Designing a Minibinder for a Polyketide Cyclase

The surface our binder covers, on a polyketide cyclase from Phenylobacterium, combines a helix, neighboring strands and loops. It offers a small hydrophobic patch accompanied by several arginines.

Target sequence: MVILDAERDVRTPVGAVWRALVDYPRYPKWTGAAILQQDPDRPGELVYRIRVRTPGRTERAWSFPGRETTREPLRAIGWRFGMGFVYGLDIGFETSARGGVTHVRHFVRITGLVAVLRPALLRRIFGPVVETMLSDLEAEARRRQRRGA

Starting binder, 92 residues: GKVVLLVFRTKDKIPEDDFEVTVDVNGKEFEIQAYSEKDKKGDSILALAFDVDDPKERKRLAEKVIKLVKAGNFAPSIPAKDFELLSRKETD

Structure prediction before any mutation:
């Protein structure tokens, strides 16, 4: 199992952070770290896409089908992507209100044969995605707070 | 943590929004973070969160907030009163 996570205190109320997390159509507008796409023909089905860059190589796009698995308003949202024993991705955000500040944890948990065989590669790929997504979320949450004021 | 999360459901229609509500308990004001959405059945979900260090104040606030929500007196923007409490949780 490979776990990538990061935490950040976002100086934005939890409602604005949470609204950003559940607004799937807007994900492409606020983050380029990963693309979360709904299937228009099959509600509840999602695709998680990342761009994989290695030094000296052409950028690759990896796509993972899945679905939302966790939704606890103002606390946790999560998704499961992947296929059986070869690979599995549990991806999520956890939020905790602390006055007008929100503590956010973002994680990617990777299971299956790929996590046994290639743990260092997965850390190199998903580590930056986790960090960048959290920074982008902070910016989007602040944008929503300003519009709601 | 010392965060309380309250989740309610109603068949009444309420706006999907996020906002803050001030609640007074024994002369002290507390800020409640509020969020509303629709569930898969079309019912409205109201989620409330607050951070209060003192356990006795936290309990009093939670109980007052539940009463205000059920009486339809929580917020002017929430014109509903048939809320069912689905969940009451505290974080560590």
């Amino acid at each position: 199992m490979v776990i990538l996570d990061a935490e950040r205190d976002v100086r934005t109320p939890v409602g604005a952070v949470w609204r950003a997390l559940v607004d799937y159509p807007r994900y492409p507008k606020w983050t380029g770290a990963a693309i979360l796409q709904q299937d228009p023909d099959r509600p509840g089905e999602l695709v998680y896409r990342i761009r994989v860059r290695t030094p000296g190589r052409t950028e690759r796009a990896w796509s993972f089908p899945g679905r939302e698995t966790t939704r606890e308003p103002l606390r946790a949202i999560g998704w499961r992507f992947g296929m059986g024993f070869v690979y599995g991705l549990d991806i999520g955000f956890e939020t905790s209100a602390r006055g007008g500040v929100t503590h956010v944890r973002h994680f990617v948990r990777i299971t299956g044969l790929v996590a046994v065989l290639r743990p260092a590669l997965l850390r190199r790929i998903f580590g930056p995605v986790v960090e960048t997504m959290l920074s982008d979320l902070e910016a989007e949450a602040r944008r929503r707070q300003r519009r709601g004021a | 943590g010392k965060v309380v999360l309250l989740v309610f459901r109603t068949k009444d229609k309420i706006p999907e929004d996020d906002f803050e509500v001030t609640v007074d308990v024994n002369g002290k004001e507390f800020e409640i973070q509020a969020y509303s959405e629709k569930d898969k059945k079309g019912d409205s979900i109201l989620a409330l969160a607050f951070d209060v260090d003192d356990p006795k104040e936290r309990k009093r606030l939670a109980e007052k907030v539940i009463k205000l929500v059920k009486a339809g007196n929580f917020a002017p923007s929430i014109p509903a009163k048939d809320f069912e409490l689905l969940s009451r949780k505290e974080t560590d």

All structures and binding effects here are computed estimates, untested by experiment. Each trial modifies the baseline, the best design so far. Substitutions are always in the binder, and target residues are marked as such.

Q: Binder D18 forms a salt bridge with target R19 and a hydrogen bond to the backbone of target A16, while D51 rests against target R98. Does D18->F/D51->H leave binding unchanged?

A: No, predicted binding drops sharply, and no reliable pose emerges. Losing the aspartate's polar contacts is a plausible cause, though either substitution could be responsible.

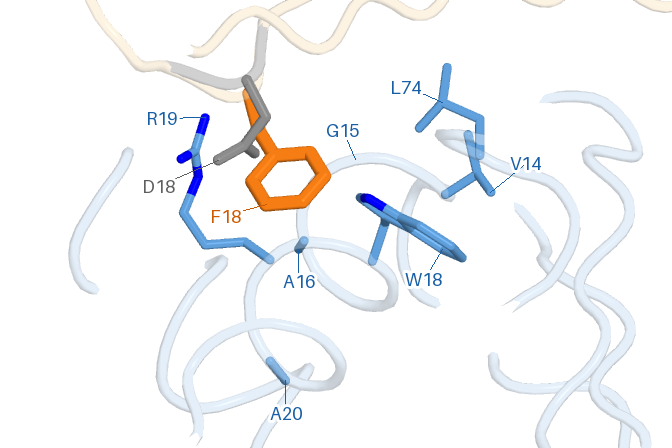
D18->F overlaid on the earlier pose near target A16 and R19, with the old side chain gray, the new one orange and target residues blue. These views use one predicted model apiece and draw its polar contacts as dashes; the discussion ignores those that don't recur across predictions.

Q: Binder L5 touches target R75, D18 and S36 engage target R19, and A47 meets target P73 and L74. After L5->Q/D18->W/S36->D/A47->L, does binding go down?

A: Yes, predicted binding falls a long way, leaving the placement uncertain. A lost salt bridge and crowding at position 47 may both contribute.

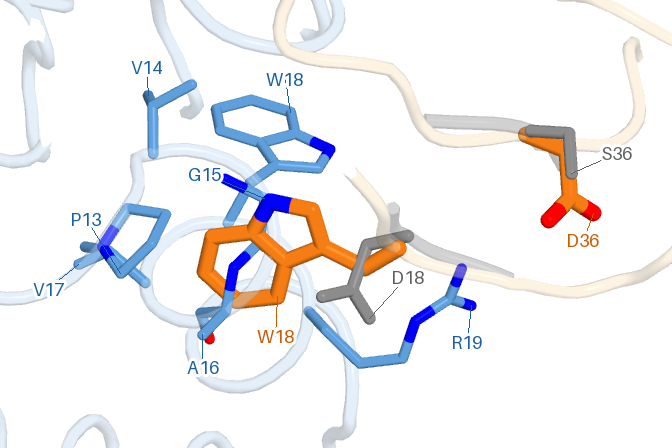
D18->W/S36->D overlaid on the earlier pose near target G15 and R19.

Q: Binder D24 makes no lasting contact with the target. May I ask whether D24->N is bad news for binding?

A: No, the prediction is neither good nor bad, so the baseline stays. Asparagine also makes no lasting contact, suggesting that this charge matters little.

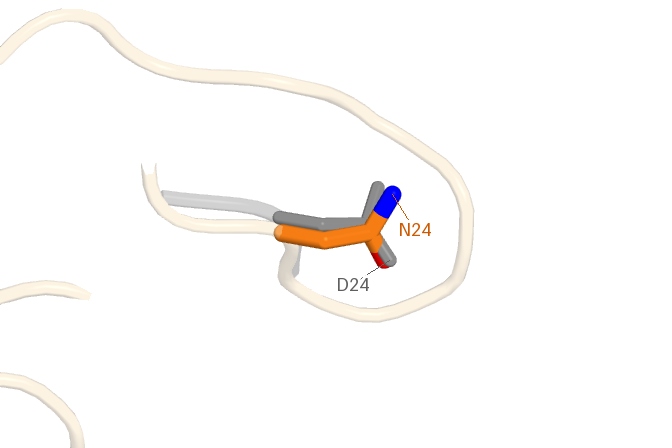
D24->N, with no target residue close enough to draw.

Q: Binder E29 also lies off the interface. Does E29->D weaken the interaction?

A: No, the modeled interaction is essentially unaffected, and the substitution is not kept. D29 stays clear of the target. Binder D18 loses its hydrogen bond to target A16, so that bond appears dispensable.

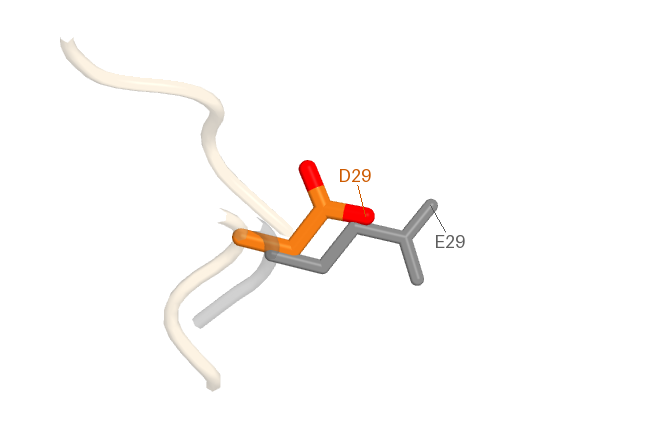
E29->D, with no target residue within drawing range.

Q: Binder L48 only grazes target L74. Is the L48->K variant predicted to be the better binder?

A: No, it is predicted to be far worse, with no dependable pose. So faint a contact hardly explains this. Perhaps leucine supports the binder's own core, where a charge would be costly.

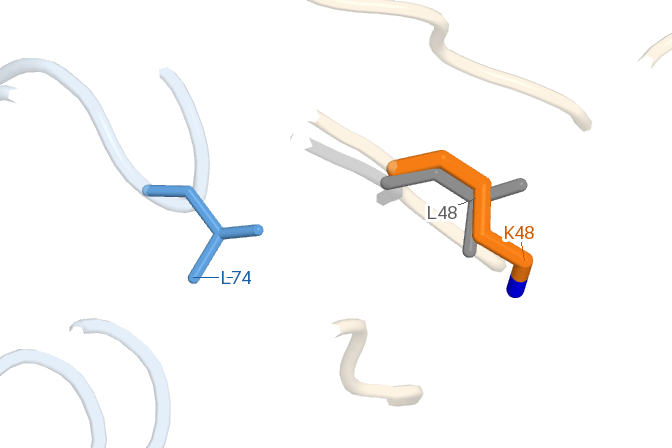
L48->K overlaid on the earlier pose near target L74.

Q: Binder L5 lies against target R75 and Q33 against target V14, while P55 and R60 sit in a helix off the interface. Does L5->V/Q33->E/P55->A/R60->A leave binding unchanged?

A: No, predicted binding goes up, and this becomes the baseline. V5 still meets target R75, while E33 touches target P13 and V14 and hydrogen-bonds to the V14 backbone. Neither alanine engages the target. Elsewhere, binder K89 and T91 gain contacts with target R75, D18 loses its bond to target A16, and Y35 leaves target P73. Glutamate may suit the exposed backbone amides at the start of the target helix, but no substitution is tested alone.

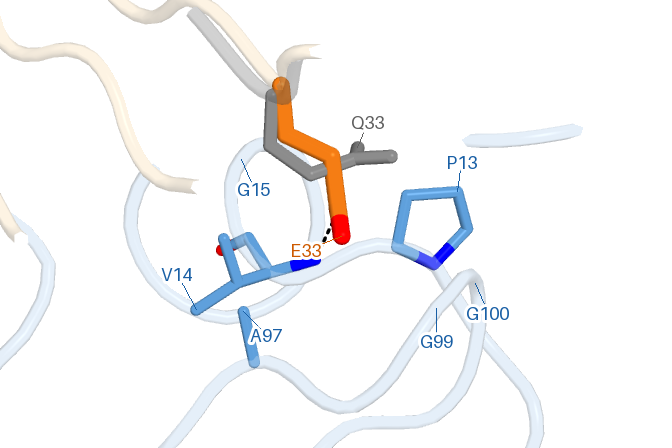
Q33->E beside target P13, V14 and G100.

Q: Binder Y35 nestles among target G15, W18, R19 and L74. V5 touches target R75, L48 grazes target L74, and D51 meets target R98. After V5->D/Y35->H/L48->F/D51->Q, does binding go down?

A: Yes, computed binding falls steeply, with no trustworthy pose. The smaller, more polar histidine may fill the tyrosine's place poorly, though the other substitutions cloud the cause.

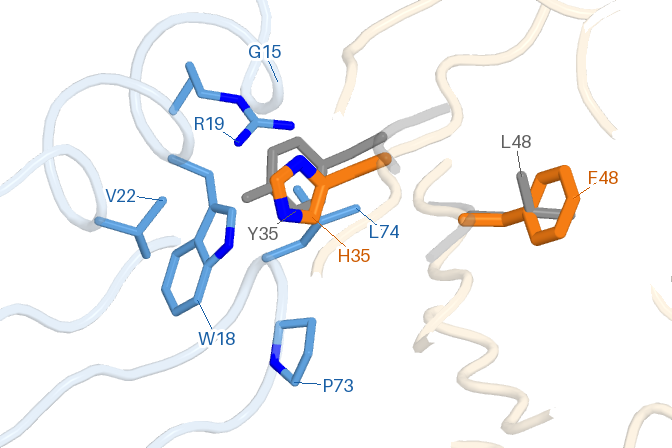
Y35->H/L48->F near target W18, R19 and L74.

Q: Binder A47 sets its methyl group against target L74. Is A47->F bad news for binding?

A: Yes, the prediction is very bad news, and the binder cannot be placed reliably. Its strand probably approaches the target loop too closely to admit a ring.

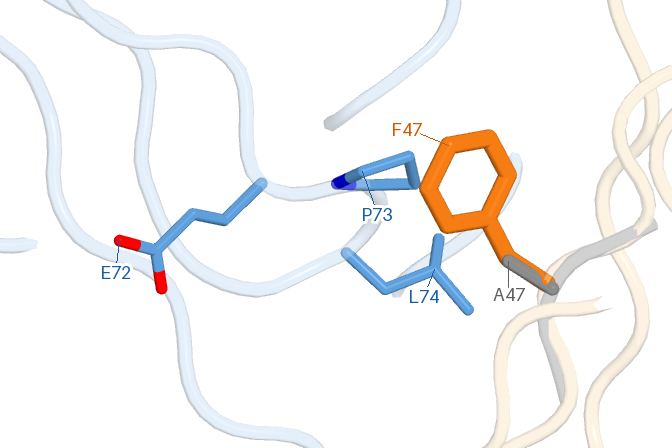
A47->F overlaid on the earlier pose near target P73 and L74.

Q: Binder Y35 and A47 both touch target L74. Does Y35->F/A47->L weaken the interaction?

A: Yes, the modeled interaction weakens greatly, leaving no clear pose. Crowding by leucine would fit the previous trial, so we cannot tell whether the tyrosine's hydroxyl matters.

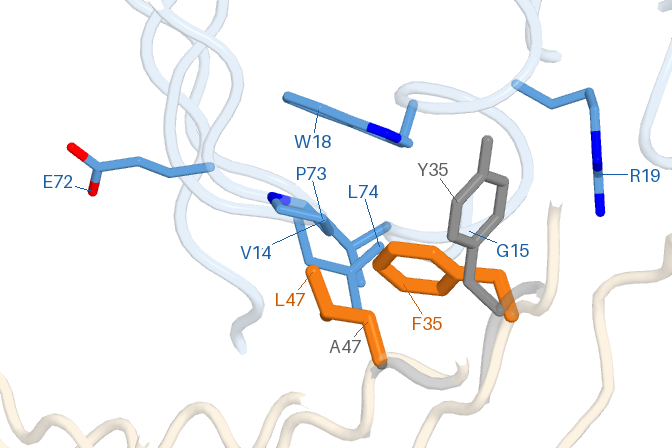
Y35->F/A47->L overlaid on the earlier pose near target W18, P73 and L74.

Q: Binder E16 brushes target R19, E33 bonds to target V14, A47 meets target L74, and K89 pairs with target E72. Is E16->D/E33->W/A47->Y/K89->R predicted to give the better binder?

A: No, it is predicted to be much worse, with no convincing placement. The substitutions at 16 and 89 preserve charge, making the two bulky aromatics the likelier causes.

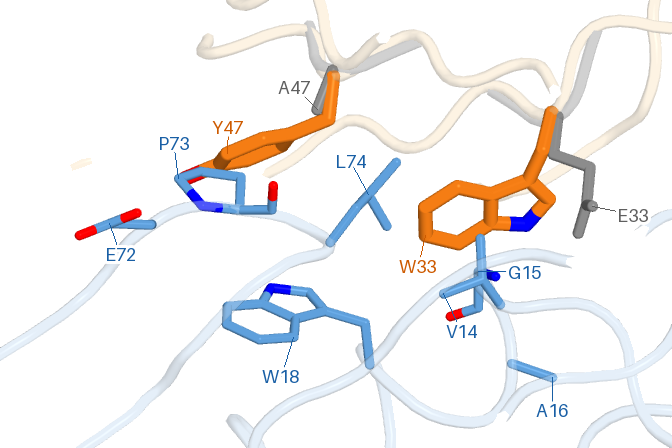
E33->W/A47->Y overlaid on the earlier pose near target V14, P73 and L74.

Q: Binder Y35 spans the target helix and the loop carrying target L74. Does Y35->L alone leave binding unchanged?

A: No, predicted binding goes far down, and the pose becomes unreliable. Being hydrophobic is apparently not enough, since the site seems to need tyrosine's reach or flat ring.

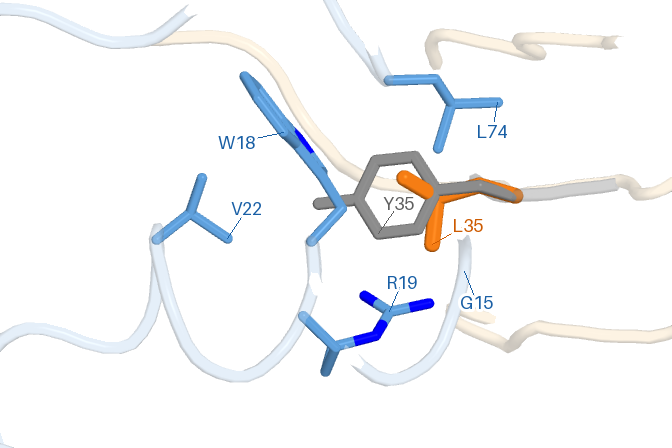
Y35->L overlaid on the earlier pose near target W18, R19 and L74.

Q: Binder E16 lightly touches target R19, which D18 and Y35 also engage, and L48 skims target L74. After E16->K/D18->P/Y35->V/L48->M, does binding go down?

A: Yes, modeled binding drops heavily, without a credible pose. Valine probably shares leucine's shortcoming at 35, while proline removes the acid at 18 and may distort its strand.

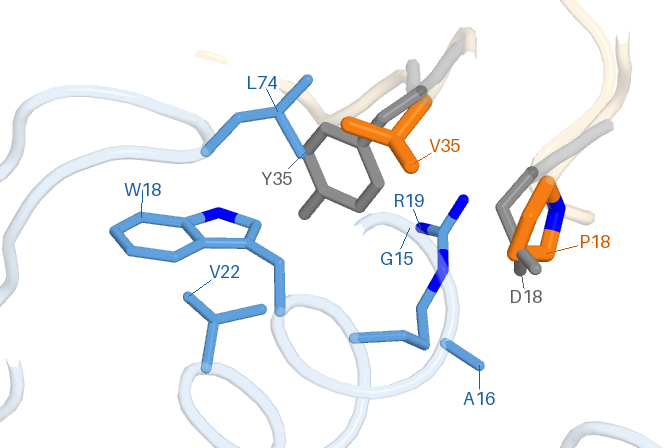
Y35->V/D18->P overlaid on the earlier pose near target G15, W18 and R19.

Q: Binder V5 meets target R75, E20 grazes target P13, E33 bonds to target V14, and D51 touches target R98. May I ask whether V5->T/E20->D/E33->L/D51->E is bad news?

A: Yes, predicted binding is worse, although a pose survives. L33 still touches target V14 but loses the hydrogen bond and target P13. T5 only brushes target P73 and R75, D20 has no lasting contact, E51 retains target R98, and A47 regains target P73. Losing the polar anchor at 33 and loosening the packing at 5 are plausible causes.

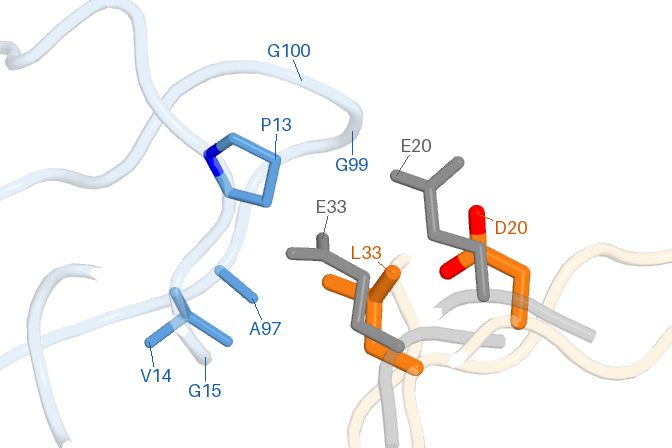
E33->L/E20->D near target P13, V14 and G15.

Q: Binder V7 lies against target P73, D18 pairs with target R19, E20 brushes target P13, and A47 meets target L74. Does V7->A/D18->Y/E20->N/A47->E weaken the interaction?

A: Yes, the computed interaction is far weaker, with no settled pose. Likely reasons include the missing salt bridge and a larger, charged side chain beside the target's leucine.

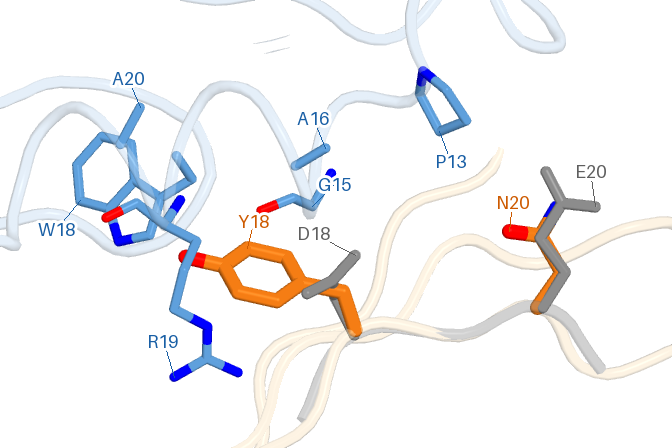
D18->Y/E20->N overlaid on the earlier pose near target P13 and R19.

Q: K67, in the binder's helix, has no lasting target contact. Is the K67->E variant predicted to be the better binder?

A: Yes, it is predicted to be better and becomes the baseline. E67 makes no lasting contact either, although binder A47 regains target P73. Direct contacts at 67 cannot explain the gain. The charge reversal might favor the arginine-rich site from a distance, or stabilize the binder.

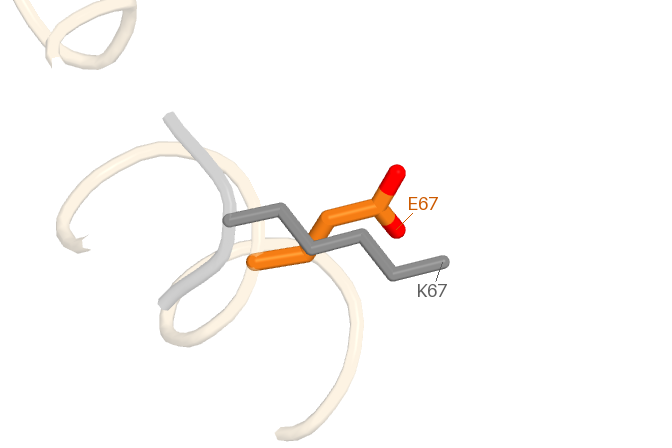
K67->E, with no target residue near enough to show.

Q: Binder K2 is off the interface, D18 pairs with target R19, E20 skims target P13, and A47 touches target P73 and L74. Does K2->Q/D18->T/E20->Y/A47->F leave binding unchanged?

A: No, predicted binding plunges, and the placement is uncertain. A47->F is already damaging alone and may suffice to explain this.

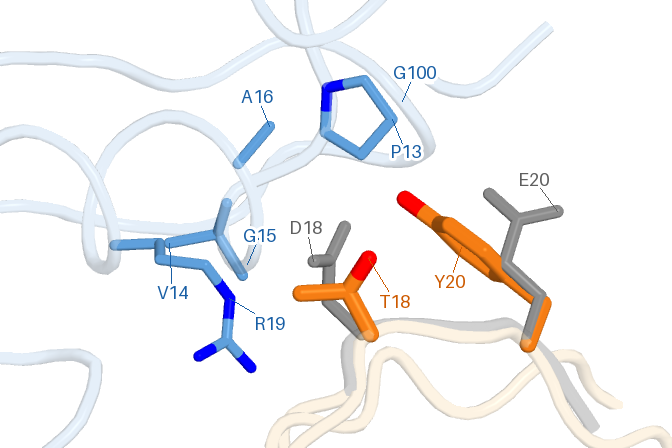
D18->T/E20->Y overlaid on the earlier pose near target P13, A16 and R19.

Q: Binder Y35 rests against target G15, W18, R19 and L74, and T91 hydrogen-bonds to target R75. After Y35->L/T91->L, does binding go down?

A: Yes, it is expected to fall greatly, and no reliable pose remains. Y35->L does this by itself, so we learn little about position 91.

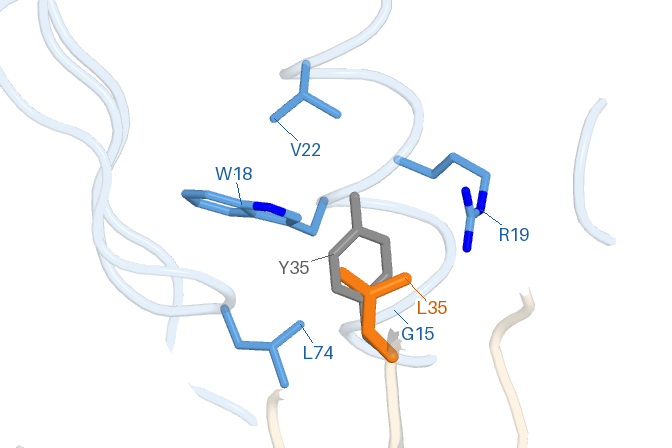
Y35->L overlaid on the earlier pose near target G15, W18 and L74.

Q: Binder E20 just reaches target P13, and T91 bonds to target R75. Is E20->V/T91->S bad news for binding?

A: No, the prediction is good news, and both substitutions are kept. V20 has no lasting target contact, and S91 only brushes target R75. Binder D18 now rests against target A16, while A47 leaves target P73. These contacts do not clearly explain the gain, though valine's preference for strands might steady the segment carrying D18.

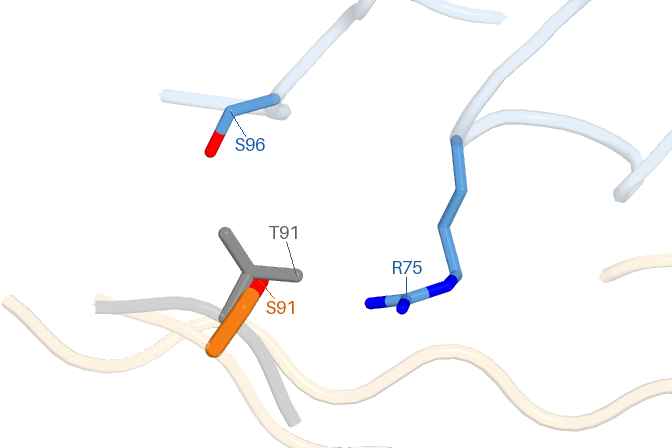
T91->S near target R75 and S96.

This baseline is the best design overall, predicted to bind far better than the start and modeled with a confident interface. It carries L5->V/E20->V/Q33->E/P55->A/R60->A/K67->E/T91->S.

Final sequence: GKVVVLVFRTKDKIPEDDFVVTVDVNGKEFEIEAYSEKDKKGDSILALAFDVDDAKERKALAEKVIELVKAGNFAPSIPAKDFELLSRKESD

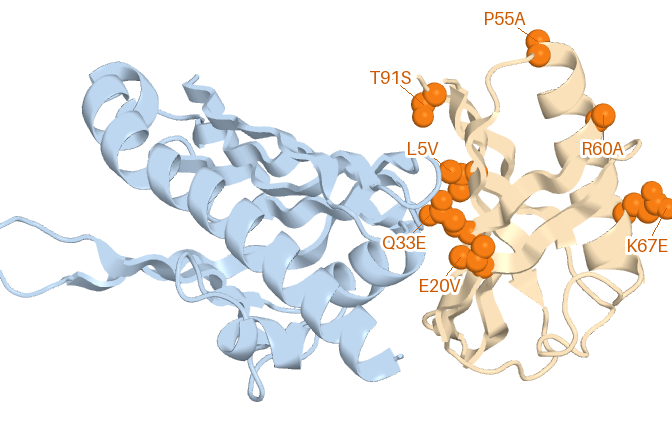
The final complex, with the target pale blue, the binder pale orange and side chains that differ from the start as orange spheres.

So what does this target want? At the hydrophobic patch, the predictions favor tyrosine at binder position 35, against target W18, R19 and L74, and a small alanine at 47, beside target L74. Around them they favor acids: E33 bonding to the backbone of target V14 and G100, and probably D18 pairing with target R19, although neither position is varied alone. The final model also pairs binder E37 with target R71 and K89 with target E72, and holds target R19 through backbone hydrogen bonds from D17 and S36. Binder V3, V5 and D51 lie against target A97, R75 and R98, respectively.

The predictions argue against bulk at 47, leucine in place of the ring at 35, lysine at 48 and, less certainly, giving up the acids at 18 and 33. They also favor glutamate over lysine at 67, so positions outside the interface deserve attention too.